The target is a MoaD/ThiS family protein from Chloroflexota.

Target sequence: MPLITVQFYTLWRQYLGVDQVSIEAESLEDALNQIDQRYGAVLKAKLQARGVKVDGKMHDFSMVLLNNTNVRNLKADTLKEGDALRFFPPVMGG

Starting minibinder sequence: GFEDAEAEFEGPDGEKVILEVIPVKDLNPDFLVIVIRKGDEEEQVAAPDDAIAEEILRKVIRELRREGYRLRKLRMRKPGKRAFRALIEAQ

Modelled complex:
Amino acid sequence: MPLITVQFYTLWRQYLGVDQVSIEAESLEDALNQIDQRYGAVLKAKLQARGVKVDGKMHDFSMVLLNNTNVRNLKADTLKEGDALRFFPPVMGG
Amino acid sequence: GFEDAEAEFEGPDGEKVILEVIPVKDLNPDFLVIVIRKGDEEEQVAAPDDAIAEEILRKVIRELRREGYRLRKLRMRKPGKRAFRALIEAQ
């Protein structure tokens, strides 16, 4: 089971009080669900306290990269030992 | 282009600034995220291409140098590209 590093950036890092964690996950879907289960409610509460309501799982209201690729563009659900899963607040592109 | 890298700068009073460059691929078009962390404050900026990213990084690094910050650590996620290191050394 791959051991991966999950990193939290900017506002997510601040609200969660966590820079990164290591987790074991069988697949990308498994990793995303684990992170939502651990941090989703806390993050939603912090956002709601600031007047921001979000719906869905944590990865639904984040920009999430597997290494350098946005997970929304991935077809495969595989992880490799040492992969990085990076969570950002939504990033406005061009 | 730029490497996926993190630079740690230290100021004259021991304060640290983390400057991170994160190329984002397979979004059409590709872009870069630049993250600047100083203590508990953290900013991120999306750069639409390498030219814009270079201008942002130059400005940030020049300001850090002007305030007395010096590079202490540079970590690259993958070996290869050295554009970020070269940019830091040039400022």

All structures and binding outcomes described here were computed, and none was measured.

The first design carried P23S/F31L/A46R. The backbone of P23, in the binder's second strand, had hydrogen-bonded to target N68, while F31 had only grazed target M63 and V91, and A46 target V91 and M92. Predicted affinity decreased sharply, and the complex could no longer be modelled with confidence. A long, charged arginine may have fitted poorly beside those nonpolar residues, but the three changes could not be separated.

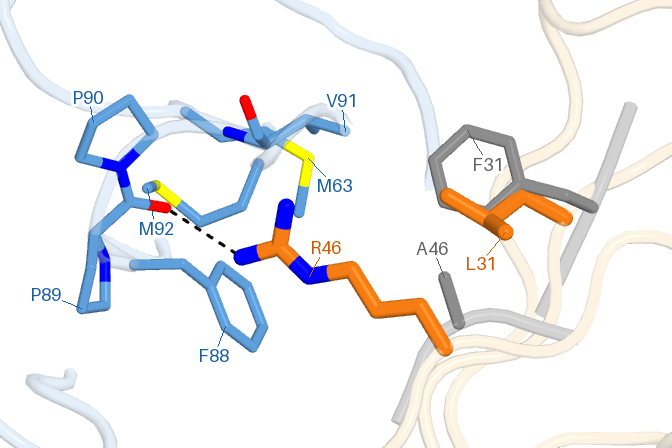
Binder changes A46R and F31L near target M63, F88, V91 and M92, with old side chains in gray, new ones in orange and target residues in blue. In every panel, a dashed line is a polar contact in that particular model; only those that persist from model to model count as bonds in the text.

P23W/K25V altered the end of the second strand and the loop after it, where both old residues had bonded to target N68 through their backbones. Predicted affinity decreased. Those bonds survived, as main-chain bonds can when a side chain is swapped, and V25 added a backbone bond to target N70 and packing against N68 and T69. Binder E3 also reached N68. However, binder E20 lost its salt bridge to target R86, which may have outweighed the gains.

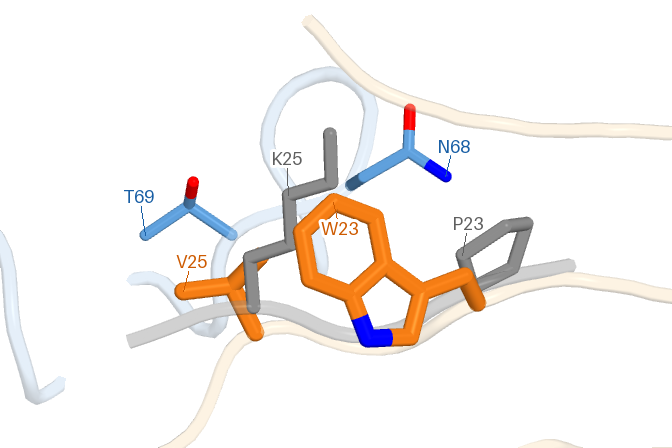
Binder changes K25V and P23W beside target N68 and T69.

Next came L27V/D40M, both in loops. L27 had rested against target N73, and D40 had lain at the fringe of target R13 and Q14. Predicted affinity was essentially unchanged, so the starting design remained the running best. V27 only brushed N73 and M40 only brushed Q14, suggesting that the leucine's packing had contributed little.

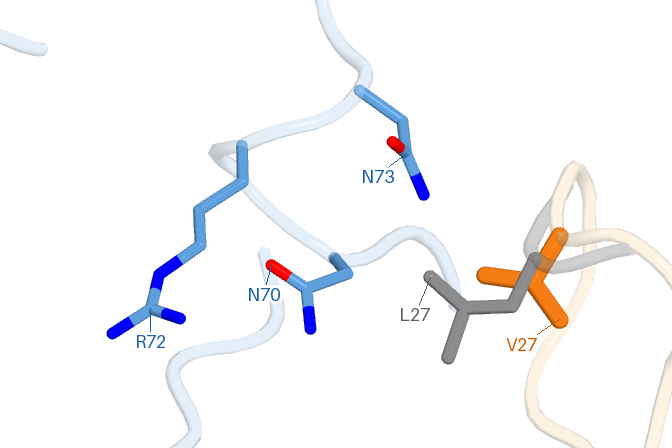
Binder change L27V near target N70, R72 and N73.

E20D/L27F replaced the same leucine and shortened a glutamate in the second strand. E20 had packed against target Y9, hydrogen-bonded to it and formed a salt bridge with target R86. This pair decreased predicted affinity. D20 hardly reached Y9 and made no bridge, and F27 had little contact with N73. Binder V35 also shifted from target Y9 to T10, and binder R37 lost its salt bridge to target D19. Aspartate keeps the charge but is one carbon shorter, so insufficient reach was a plausible cause, although F27 may have shared the blame.

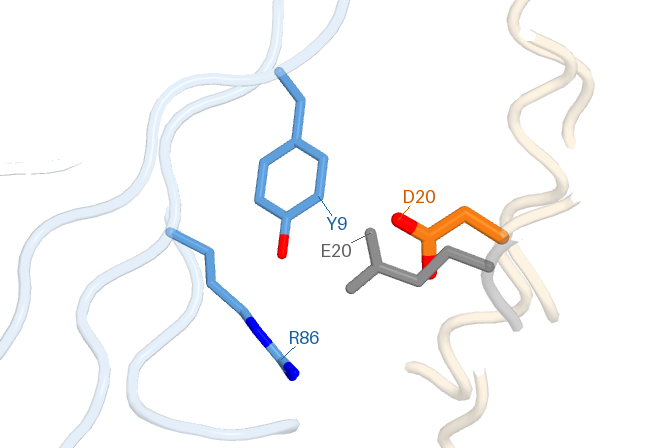
Binder change E20D with target Y9 and R86.

In V24A/E42K/E43I, the valine had packed against target L65. E42, in the fourth strand, had lain against target T10, hydrogen-bonded to its backbone and paired with target R13, whereas E43 had scarcely met T10. There was a large decrease in predicted affinity, with no reliable pose to inspect. Alanine would have covered less of L65, and lysine would have put a positive charge beside R13, so either could have hurt.

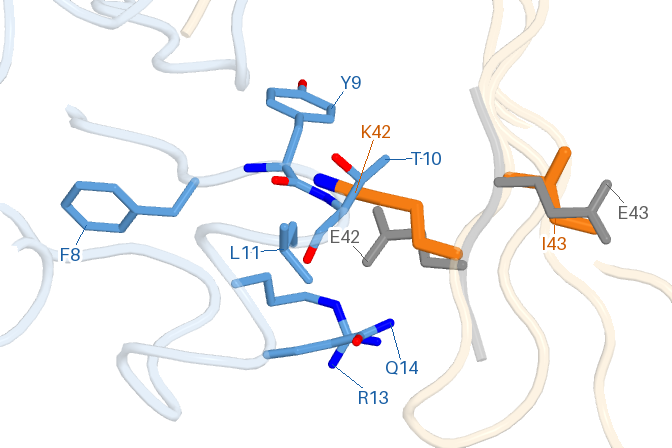
Binder changes E42K and E43I, laid onto the earlier design's pose, near target Y9, T10, R13 and Q14.

I22L/L27I/E42Q made three conservative substitutions. I22, in the second strand, had packed against target Y9, R86 and F88, L27 against N73, and E42 against T10 while pairing with R13. Predicted affinity decreased steeply, and the binder's placement became uncertain. Leucine branches farther from the backbone than isoleucine and may have suited that strand position less well, while glutamine gave up a charge without becoming smaller. Neither explanation was tested alone.

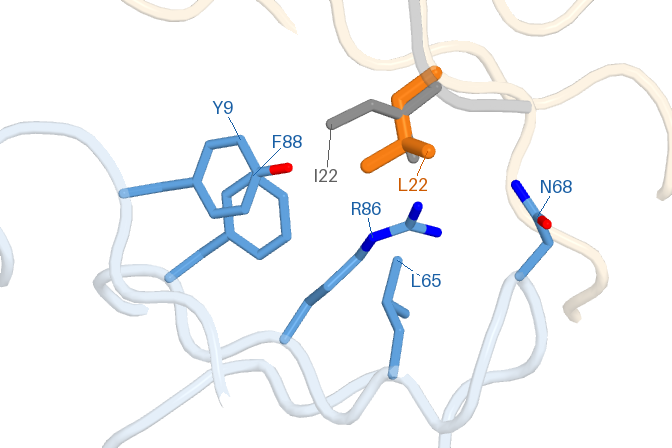
Binder change I22L among target Y9, L65, R86 and F88.

P23N/R37V changed the proline whose backbone met target N68 and an arginine in the third strand. R37 had formed a salt bridge with target D19 while lying against the like-charged R13. The result was a large decrease in predicted affinity and no dependable model of the complex. Valine would have relieved any repulsion from R13 but could not pair with D19. Losing that bridge, or the proline's backbone restraint, may have been the greater cost.

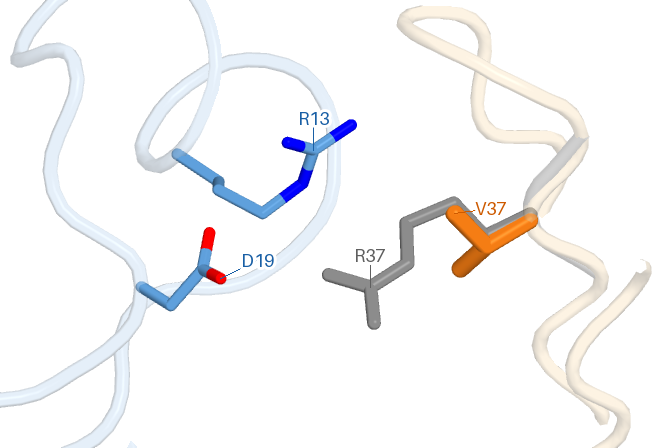
Binder change R37V, laid onto the earlier design's pose, beside target R13 and D19.

The design V24S/Q44Y replaced the valine that covered target L65 and a fourth-strand glutamine that had hydrogen-bonded to target T10 and packed against T10 and F88. Predicted affinity again decreased greatly, leaving no trustworthy pose. Serine is a poor partner for leucine, and tyrosine may have been too bulky for the glutamine's place. Both designs that shrank V24 had now fared badly, though always with other changes present.

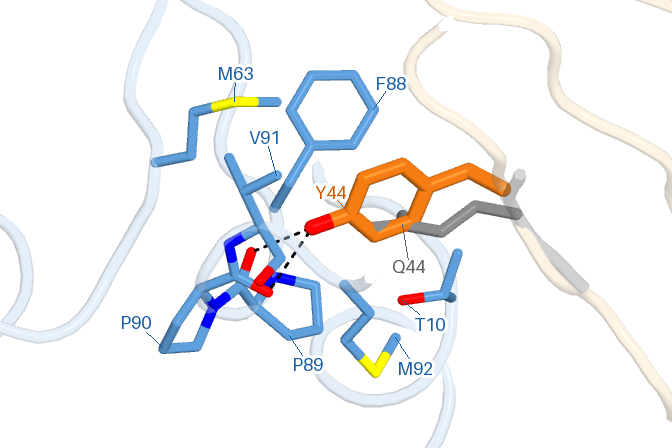
Binder change Q44Y near target T10, M63, F88 and P89.

K25Y/G39Y/E42M involved the lysine whose backbone bonded to target N68, a loop glycine just within reach of target R13, and the glutamate that engaged T10 and R13. A steep decrease in predicted affinity followed, and no binding mode could be assigned with confidence. Replacing glycine may have strained the loop, and methionine offered R13 no polar partner, but there were no contacts to check either idea against.

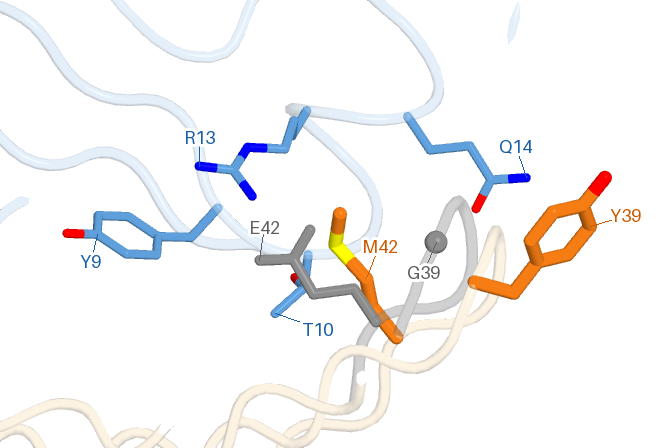
Binder changes E42M and G39Y near target Y9, T10, R13 and Q14.

L27K/E42S again replaced the leucine on target N73 and the glutamate on target T10 and R13. Predicted affinity increased, and this design became the running best. S42 still packed against T10 and made a hydrogen bond to R13 in place of the salt bridge. K27 had little contact with N73, but its binder neighbors engaged target N70, K25 through its backbone and D26 by hydrogen bonding and packing. Meanwhile, binder E20 lost its contacts with target Y9 and R86.

Evidently position 42 did not need a negative charge. A small polar residue may have fitted beside T10 better than the longer lysine, glutamine or methionine, although the gain could also have come from the loop around K27.

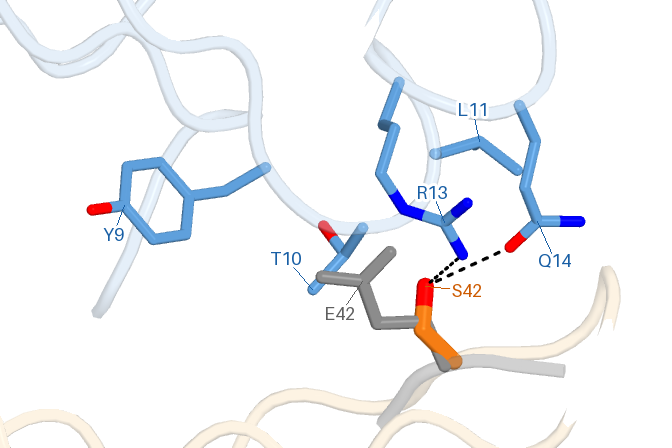
Binder change E42S beside target Y9, T10, R13 and Q14.

On that new background came D4N/K78E/A83E. D4, near the binder's N terminus, had packed against and hydrogen-bonded to target N68 and formed a salt bridge with R86. K78, in a loop, and A83, in the second helix, had no persistent target contact. The changes decreased predicted affinity. N4 kept the hydrogen bond but lost the bridge, the new glutamates stayed clear of the target, and binder E20 returned to target Y9. The missing charge beside R86 was the most direct explanation, though indirect effects of the glutamates were possible.

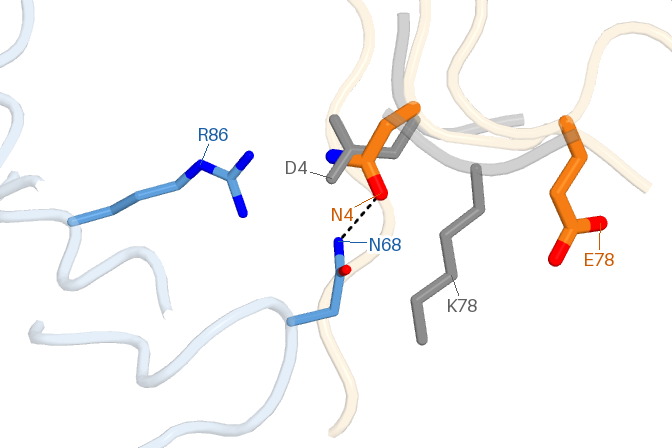
Binder changes D4N and K78E, with target N68 and R86.

E3A/E43R changed two peripheral glutamates, as E3 had no lasting target contact and E43 merely skimmed target T10. Predicted affinity decreased by a wide margin. A3 only grazed target R86, and R43 remained marginal at T10, but the binder's N terminus rearranged. Its F2 settled against target N67 and A84 and bonded to N68 through the backbone, while its D4 lost both N68 and R86. Binder R77 also moved away from the like-charged R86. The displacement of D4 was a likely cause, with the neighboring E3A the more obvious suspect.

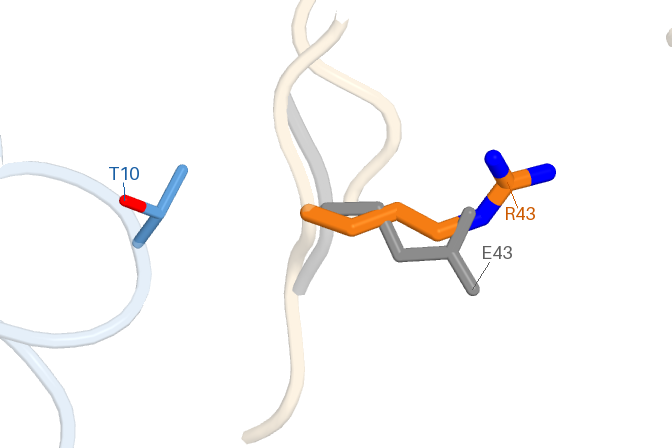
Binder change E43R near target T10.

I22V/K27A/E43R was also built on L27K/E42S. Here I22 had packed against target Y9 and F88, while K27 and E43 had made only glancing contact with N73 and T10, respectively. Predicted affinity increased, making this the running best. V22 packed against F88 alone, and A27 and R43 stayed peripheral. Binder E20 regained its hydrogen bond and packing with target Y9 and its salt bridge to R86, although binder K25 and D26 let go of target N70.

Valine keeps isoleucine's strand-friendly branching with one carbon fewer, and may have left room for E20, but no change was isolated. The presence of R43 here also pointed toward E3A as the trouble in the preceding design.

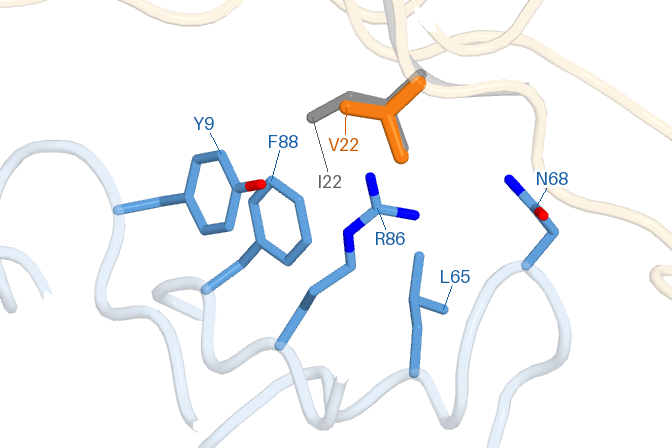
Binder change I22V among target Y9, L65, R86 and F88.

D4N/K25R/A27K was tried against this running best. D4 had engaged target N68 and R86, K25 had packed against N68 and bonded to its backbone, and A27 had lain at the edge of N73. The combination decreased predicted affinity. R25 kept N68 and added hydrogen bonds to target T69 and N70, binder D26 gained N70 and a salt bridge to target R72, and K27 stayed marginal. N4 held only N68, however, and binder E20 also lost R86, while binder D40 lost a backbone bond to target Q14. The richer loop contacts apparently could not compensate for leaving R86 without its acidic partners.

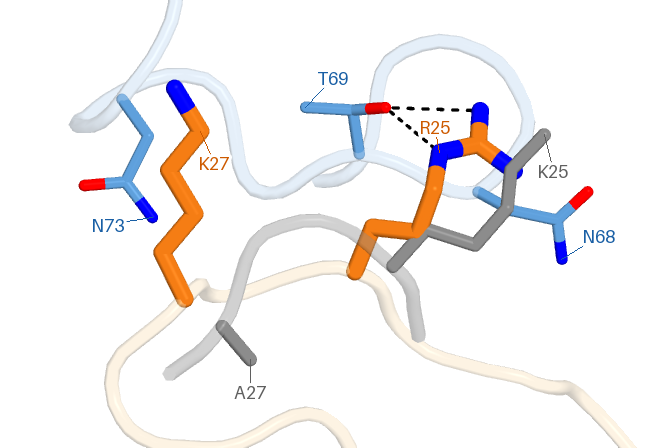
Binder changes K25R and A27K near target N68, T69 and N73.

K25R/I88V paired the change at the lysine lying on target N68 with one in the second helix, where I88 had no regular target contact. Predicted affinity stayed about level, and the running best stood. R25 retained the packing and backbone bond and added another hydrogen bond to N68. That brought no evident benefit, perhaps because an exposed hydrogen bond largely replaces one with water.

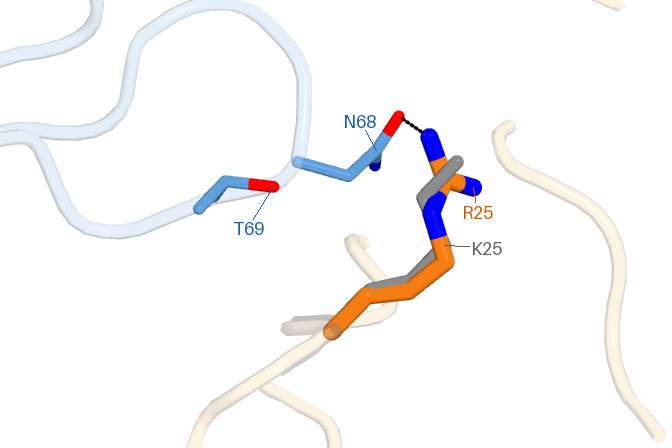
Binder change K25R beside target N68 and T69.

D4N/K25R replaced the aspartate that linked target N68 and R86, together with the lysine on N68. Predicted affinity decreased. R25 made the same contacts as in the previous design, and N4 kept its bond to N68, but neither position 4 nor binder E20 bridged to R86. Binder R77 moved away from R86 as well, without rescuing the design. Since K25R had appeared neutral, this comparison implicated D4N, and most likely its loss of charge.

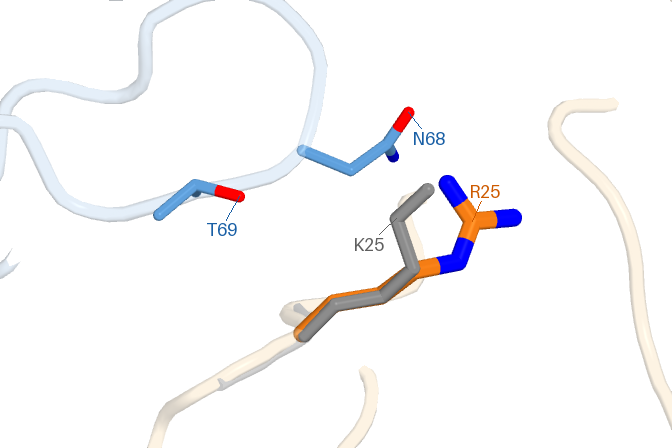
Binder change K25R with target N68 and T69.

The best design overall was I22V/K27A/E43R built on L27K/E42S, which amounted to I22V/L27A/E42S/E43R relative to the start. Its predicted affinity showed a large increase over the starting design, and its interface was modelled with confidence.

Final sequence: GFEDAEAEFEGPDGEKVILEVVPVKDANPDFLVIVIRKGDESRQVAAPDDAIAEEILRKVIRELRREGYRLRKLRMRKPGKRAFRALIEAQ

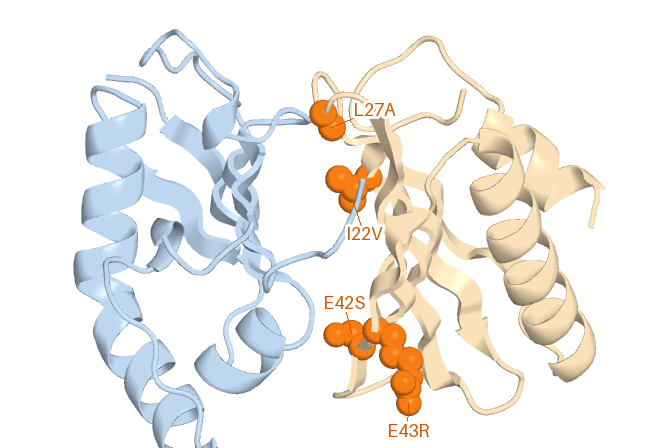
The final complex, with the target in pale blue, the binder in pale orange and side chains that differ from the start as orange spheres.

The predictions favored acidic partners for target R86: aspartate at binder position 4, where the evidence was clearest, and glutamate at 20, long enough to engage Y9 as well. The best design covered the target's nonpolar strand surface with valines, binder V22 and V33 on F88, V24 on L65 and V35 on Y9, though V33 and V35 were never varied. It held the target's N68 loop largely through the backbones of binder P23 and K25, with D26 bonding to target T69 and N73. At the other side, binder S42 and Q44 provided polar side chains against target T10, and binder R37 paired with target D19 despite the nearby R13.

Position 27 needed no large hydrophobic residue, and extra contacts from position 25 brought no predicted gain. The models argued most consistently against neutralizing D4. On weaker evidence from combined changes, they also disfavored disturbing E3, shortening E20, shrinking V24, replacing P23 or R37, and placing lysine, glutamine or methionine at 42 or a bulky ring at 44.